Mutating a minibinder against a Bacillus DUF3221 domain-containing protein

Target sequence: MPVVKIEGVFMGASMVEKEYEGNKKTTVVVDLYQKGEKGNETVRVSSKEVTLFPTISGGYKLGDEFKCLASVSAYKNNAYYNLQQIVK

Starting binder sequence: SPRERRKRYLRQLIRMEDRTIEVLLGMLKEARENGSLSPEERRDVEGATRRSYGKARAAREALARV

All structures and binding outcomes described here were predicted by computation, and none was measured.

1. The first trial was R50M+Y53F+R57N, all in binder helix 2. R50 had touched target L62, and R57 target T42 and R44. Y53 had rested on target strand residues M11, D31, L32, Y33 and T42, hydrogen bonding to the L32 backbone. When these mutations entered the binder, predicted affinity roughly held, so the starting design remained the parent sequence. M50 added target M11, F53 lost L32, and N57 traded R44 for a hydrogen bond to T42. Gains and losses may have cancelled.

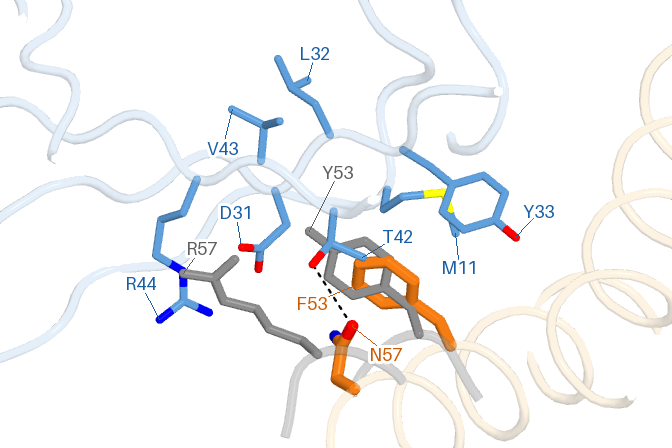
Y53F and R57N near target M11, Y33, T42 and R44, with old side chains gray, new ones orange and target residues blue. The close-ups each come from a single predicted structure, whose polar contacts are dashed; the text counts only contacts that most of the models share.

2. E17Y+G47D+Y53F changed the same tyrosine, along with helix 1 and helix 2 residues that lacked stable target contacts. It rendered the binder far more potent in predicted binding and became the parent sequence. F53 kept the tyrosine's neighbors without its hydrogen bond, while Y17 and D47 stayed unengaged. Phenylalanine may suit this partly nonpolar patch, but no mutation was isolated, and Y53F had also been present in trial 1.

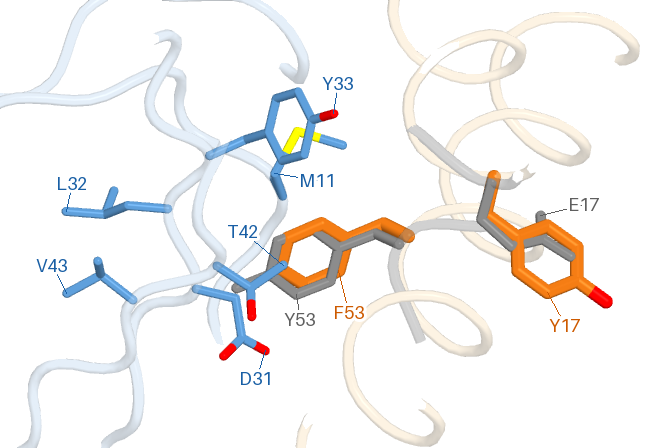
Y53F and E17Y, shown with target M11, D31, L32, Y33 and T42.

3. In E22R+E46D+R57M, binder E22 had formed a salt bridge with target K35 and a hydrogen bond to N40, E46 had grazed L62, and R57 had touched T42 and R44. The mutant was classified computationally as strongly affinity-reducing. It could not be placed reliably on the target. Repulsion between R22 and target K35 was one possible cause.

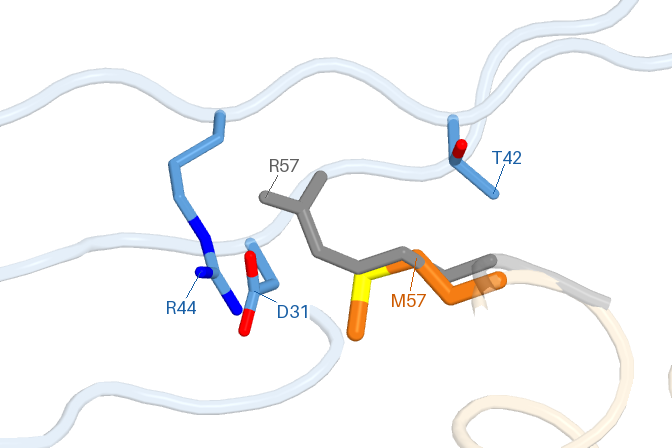
R57M near target D31, T42 and R44.

4. L25S+E46F+R57E replaced the helix 1 leucine that touched target V9, plus the residues beside target L62 and R44. With these mutations, modelled affinity stayed about level, and the parent sequence was kept. However, the binder sat differently, and none of the new residues engaged the target consistently, so the tie said little about their fit in the original arrangement.

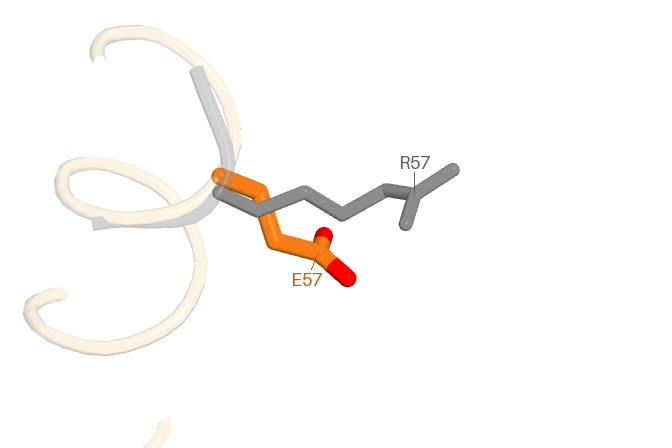
R57E, with the old binder superimposed on the new pose.

5. S1N altered the binder's N-terminal loop residue, which had no lasting target contact. It left predicted binding about as potent as before and was not retained. The asparagine also found no partner, which probably explained the tie.

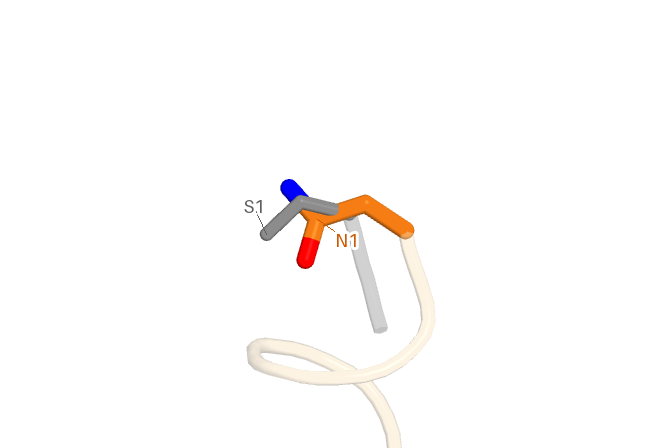
S1N, with no target residue close enough to show.

6. F53L removed the binder ring lying against target M11, D31, L32, Y33 and T42. The prediction classed it as strongly affinity-reducing. No dependable complex emerged, suggesting that hydrophobicity alone could not replace a broad, flat ring on these strands.

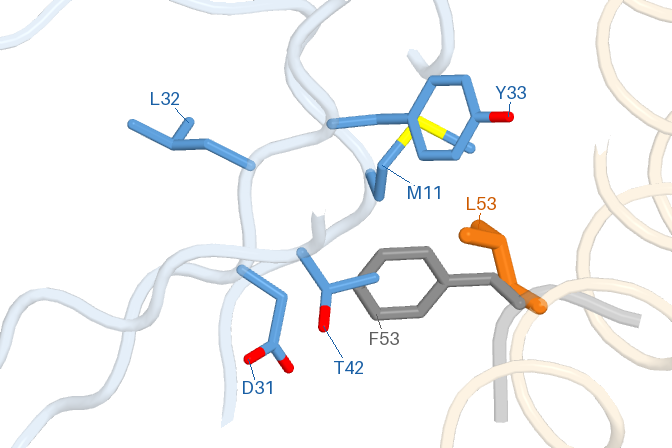
F53L near target M11, D31, L32, Y33 and T42.

7. R57N replaced the binder arginine that touched target T42 and the similarly charged R44. When it was introduced alone, predicted affinity fell. N57 hydrogen bonded to T42, but binder F53 lost target L32, and binder R60 lost its packing against E41 and T42. Loosening these neighbors may have outweighed any relief of repulsion in this parent sequence.

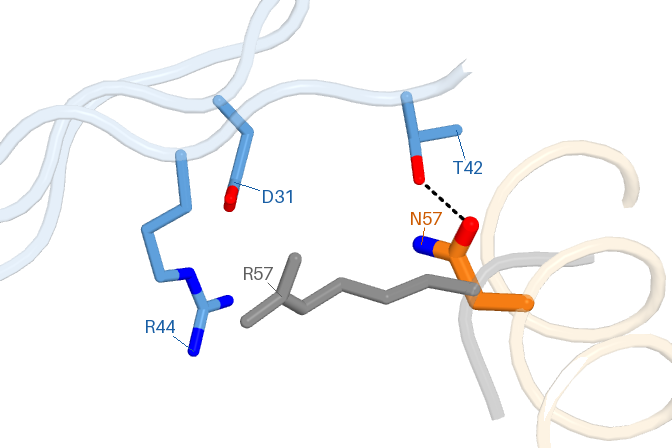
R57N near target D31, T42 and R44.

8. I21F enlarged a helix 1 residue that leaned on target Y33. It rendered the binder far less potent in modelled binding. F21 reached target M11 as well as Y33, and binder E22 and L25 gained contacts. Yet binder D18 lost its hydrogen bond to Y33, L25 left V9, and F53 left L32. The bulkier ring probably disturbed the surrounding fit.

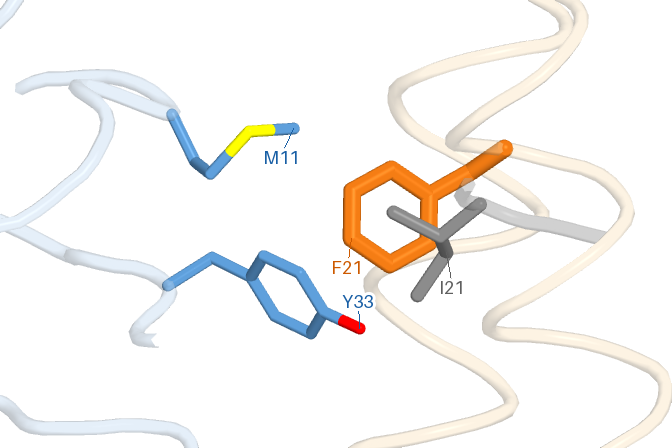
I21F near target M11 and Y33.

9. T49V+R57E+R60Q lay along helix 2. T49 had touched target L62, R57 had met T42 and R44, and R60 had contacted E41, T42 and the N40 backbone. Its computed classification was strongly affinity-reducing. V49 kept L62, Q60 hydrogen bonded to N40 and T42, and E57 formed a salt bridge with R44 but approached the acidic D31. That repulsion, or the loss of helix 1 packing against target K35 and V9, may have contributed.

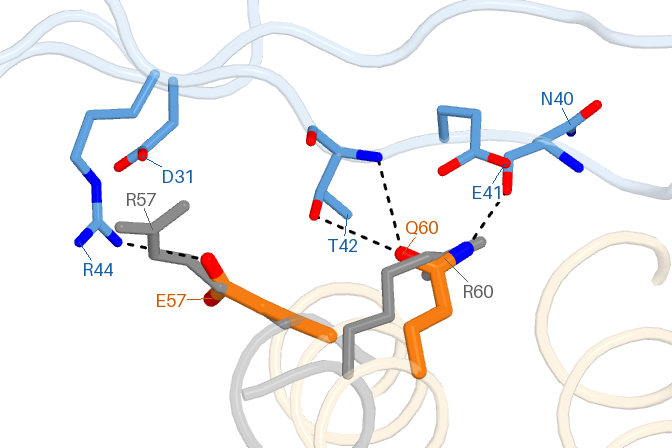
R57E and R60Q near target D31, N40, E41, T42 and R44.

10. L25R changed the binder leucine resting on target V9. When arginine took its place, expected affinity fell steeply. The binder's placement became uncertain, plausibly because a long, charged side chain suited this nonpolar contact poorly.

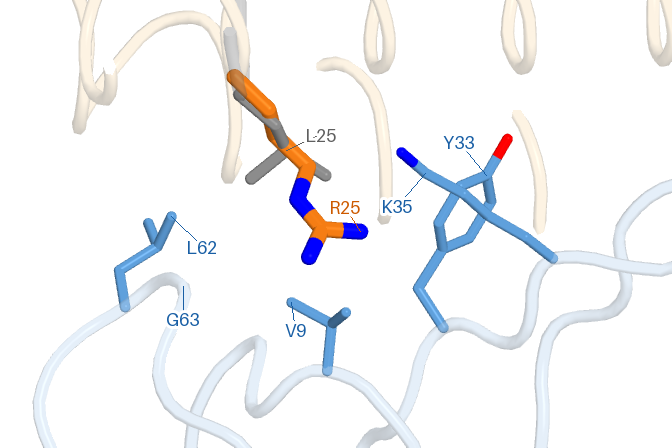
L25R overlaid on the earlier pose, near target V9, Y33, K35 and L62.

11. D18S+E46Q+F53Q replaced the binder aspartate hydrogen bonded to target Y33, the glutamate grazing L62, and the ring on the strands. It made the binder far less potent in predicted binding. No trustworthy arrangement was found. Losing the ring was a likely contributor, although the mutations' effects could not be separated.

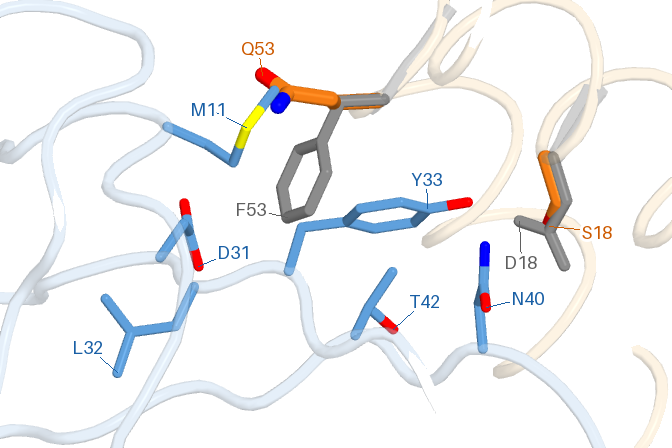
F53Q and D18S overlaid on the earlier pose, near target M11, Y33, N40 and T42.

12. F53N put a small amide where the binder ring had spanned target M11, Y33 and their neighbors. The mutant was predicted to be affinity-reducing. N53 retained only M11, while binder T49 gained M11 and binder R60 formed a salt bridge with target E41. These additions may have partly offset the lost packing.

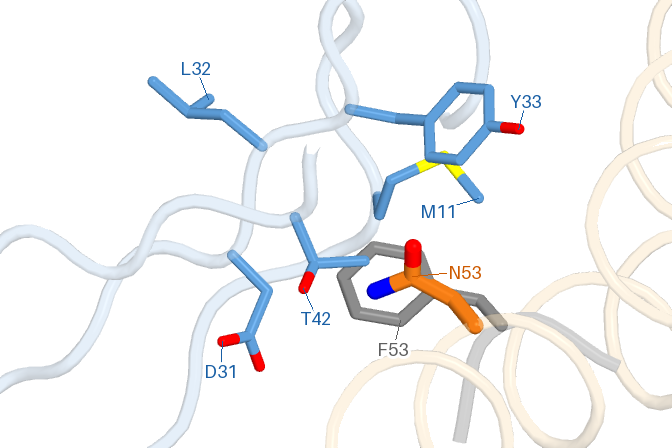
F53N near target M11, D31, L32, Y33 and T42.

13. F53S placed a still smaller residue over the same target patch. With serine there, computed affinity dropped sharply. No reliable complex was obtained, presumably because serine covered little of the surface that the ring had occupied.

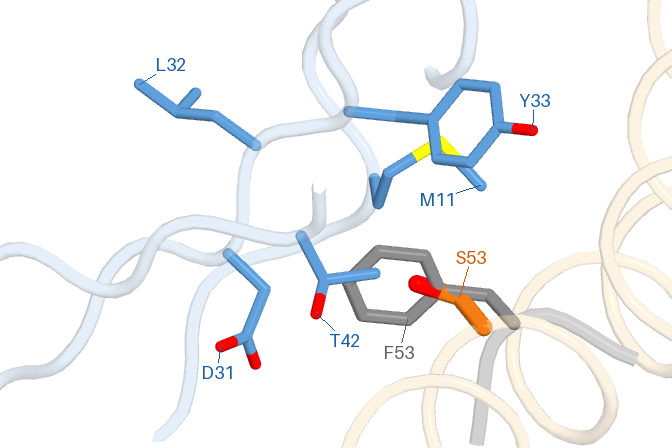
F53S near target M11, D31, L32, Y33 and T42.

14. P2R changed the start of binder helix 1, where proline had no persistent target contact. It rendered the binder more potent in predicted binding and was carried into the parent sequence. R2 made no stable contact either, so the interface contacts did not explain the gain.

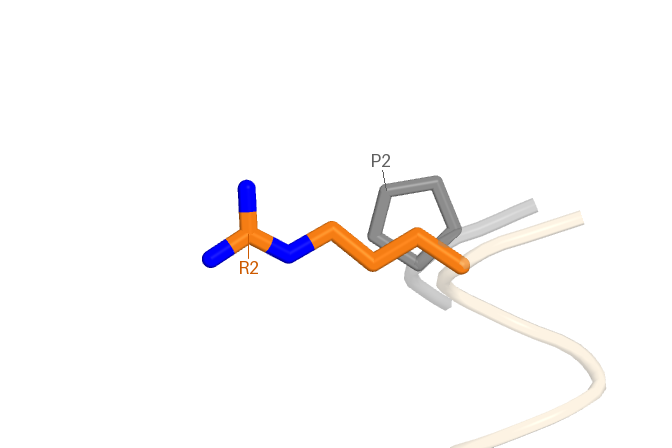
P2R, with no target residue close enough to show.

15. R60Y replaced the binder arginine that lay against target E41 and T42 and hydrogen bonded to the N40 backbone. Its predicted class was strongly affinity-reducing. Y60 kept that bond and touched N40 and T42 but lost E41. Binder D18 shifted its packing from target Y33 to N40, and binder R57 gained a salt bridge with D31. A positive side chain near E41 may have mattered more than these additions.

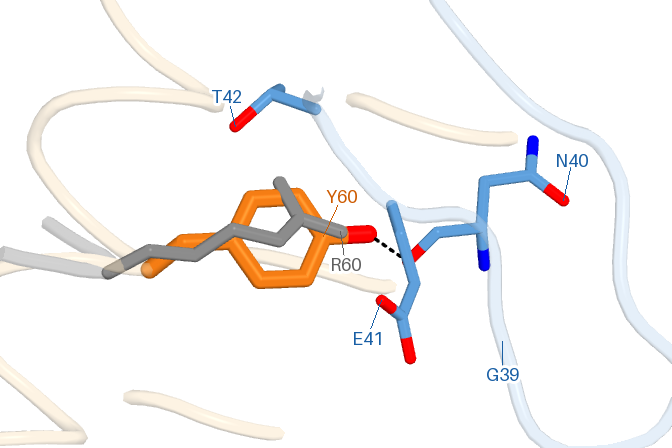
R60Y near target G39, N40, E41 and T42.

16. L25M+T49W+R57E changed binder residues touching target V9, L62 and T42, respectively. When they went in together, predicted affinity fell greatly. The binder had no dependable placement. Crowding by tryptophan or repulsion between E57 and target D31 was possible, but neither was isolated.

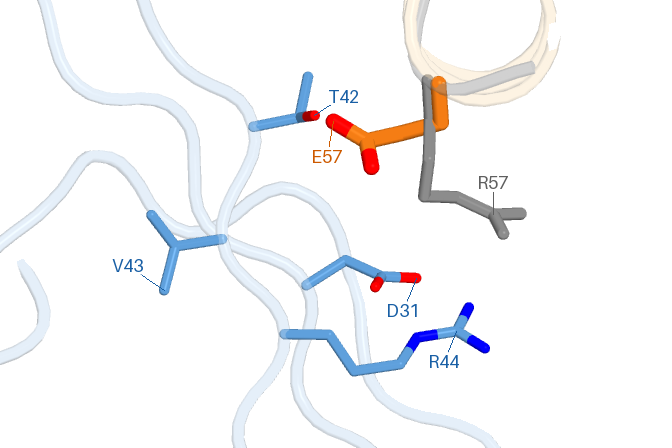
R57E overlaid on the earlier pose, near target D31, T42 and R44.

17. F53I exchanged the binder ring against target M11, Y33 and their neighbors for a branched aliphatic chain. It left the binder far less potent in modelled binding. As with leucine, no convincing complex formed, again suggesting that the ring's shape mattered.

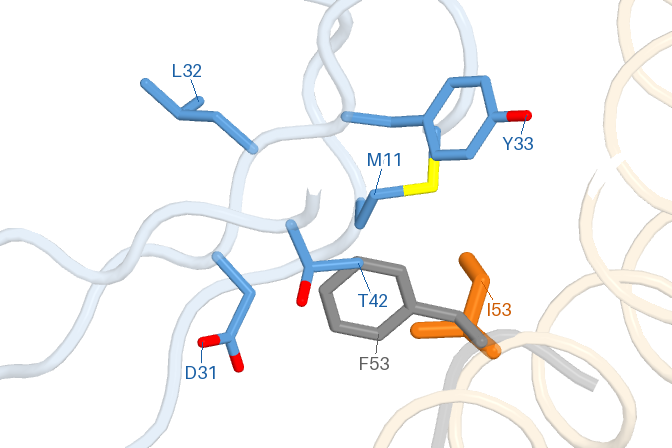
F53I near target M11, D31, L32, Y33 and T42.

18. R57Q neutralized the binder residue touching target T42 near R44. It was classified computationally as roughly affinity-neutral, and the parent sequence stood. Q57 kept T42 and hydrogen bonded to target D31 and R44. Being longer than asparagine, glutamine may have preserved the packing better while accommodating both charges.

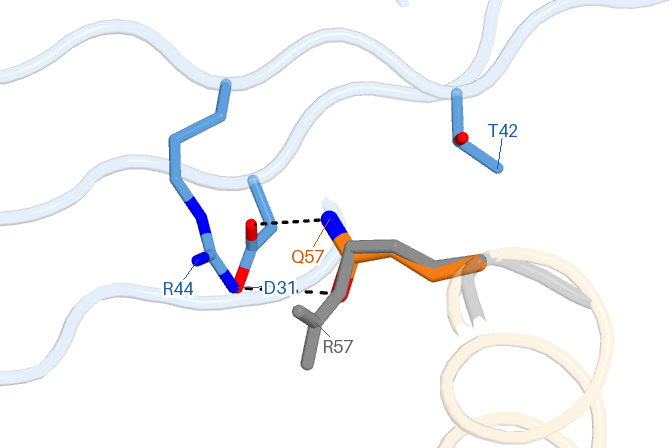
R57Q near target D31, T42 and R44.

The best design came from trial 14 and carried P2R+E17Y+G47D+Y53F. Its interface was modelled with confidence, and its predicted binding was far better than that of the starting design.

Final binder sequence: SRRERRKRYLRQLIRMYDRTIEVLLGMLKEARENGSLSPEERRDVEDATRRSFGKARAAREALARV

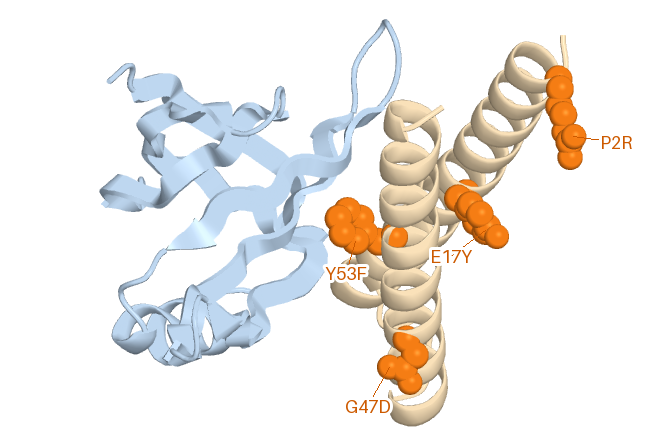
The final complex, with the target pale blue, the binder pale orange and side chains differing from the start as orange spheres.

For this target, the predictions favored an aromatic ring at binder position 53, phenylalanine in the best design, against target M11, D31, L32, Y33 and T42. On helix 1, they favored moderately sized aliphatic residues, I21 against target Y33 and L25 against V9. The acidic D18 and E22 supplied polar links to target Y33, K35 and N40, although neither was mutated alone. Binder R32, T49 and R50 contacted target loop residue L62, but were likewise not tested individually.

Further along helix 2, the predictions favored arginine at 60 beside target E41, and a long polar side chain, arginine or glutamine, at 57. They disfavored aliphatic or small polar residues at 53, phenylalanine at 21, arginine at 25, tyrosine at 60, and asparagine introduced alone at 57. New contacts were a poor guide when existing ones were lost, whereas a mutation outside the interface, P2R, improved predicted binding.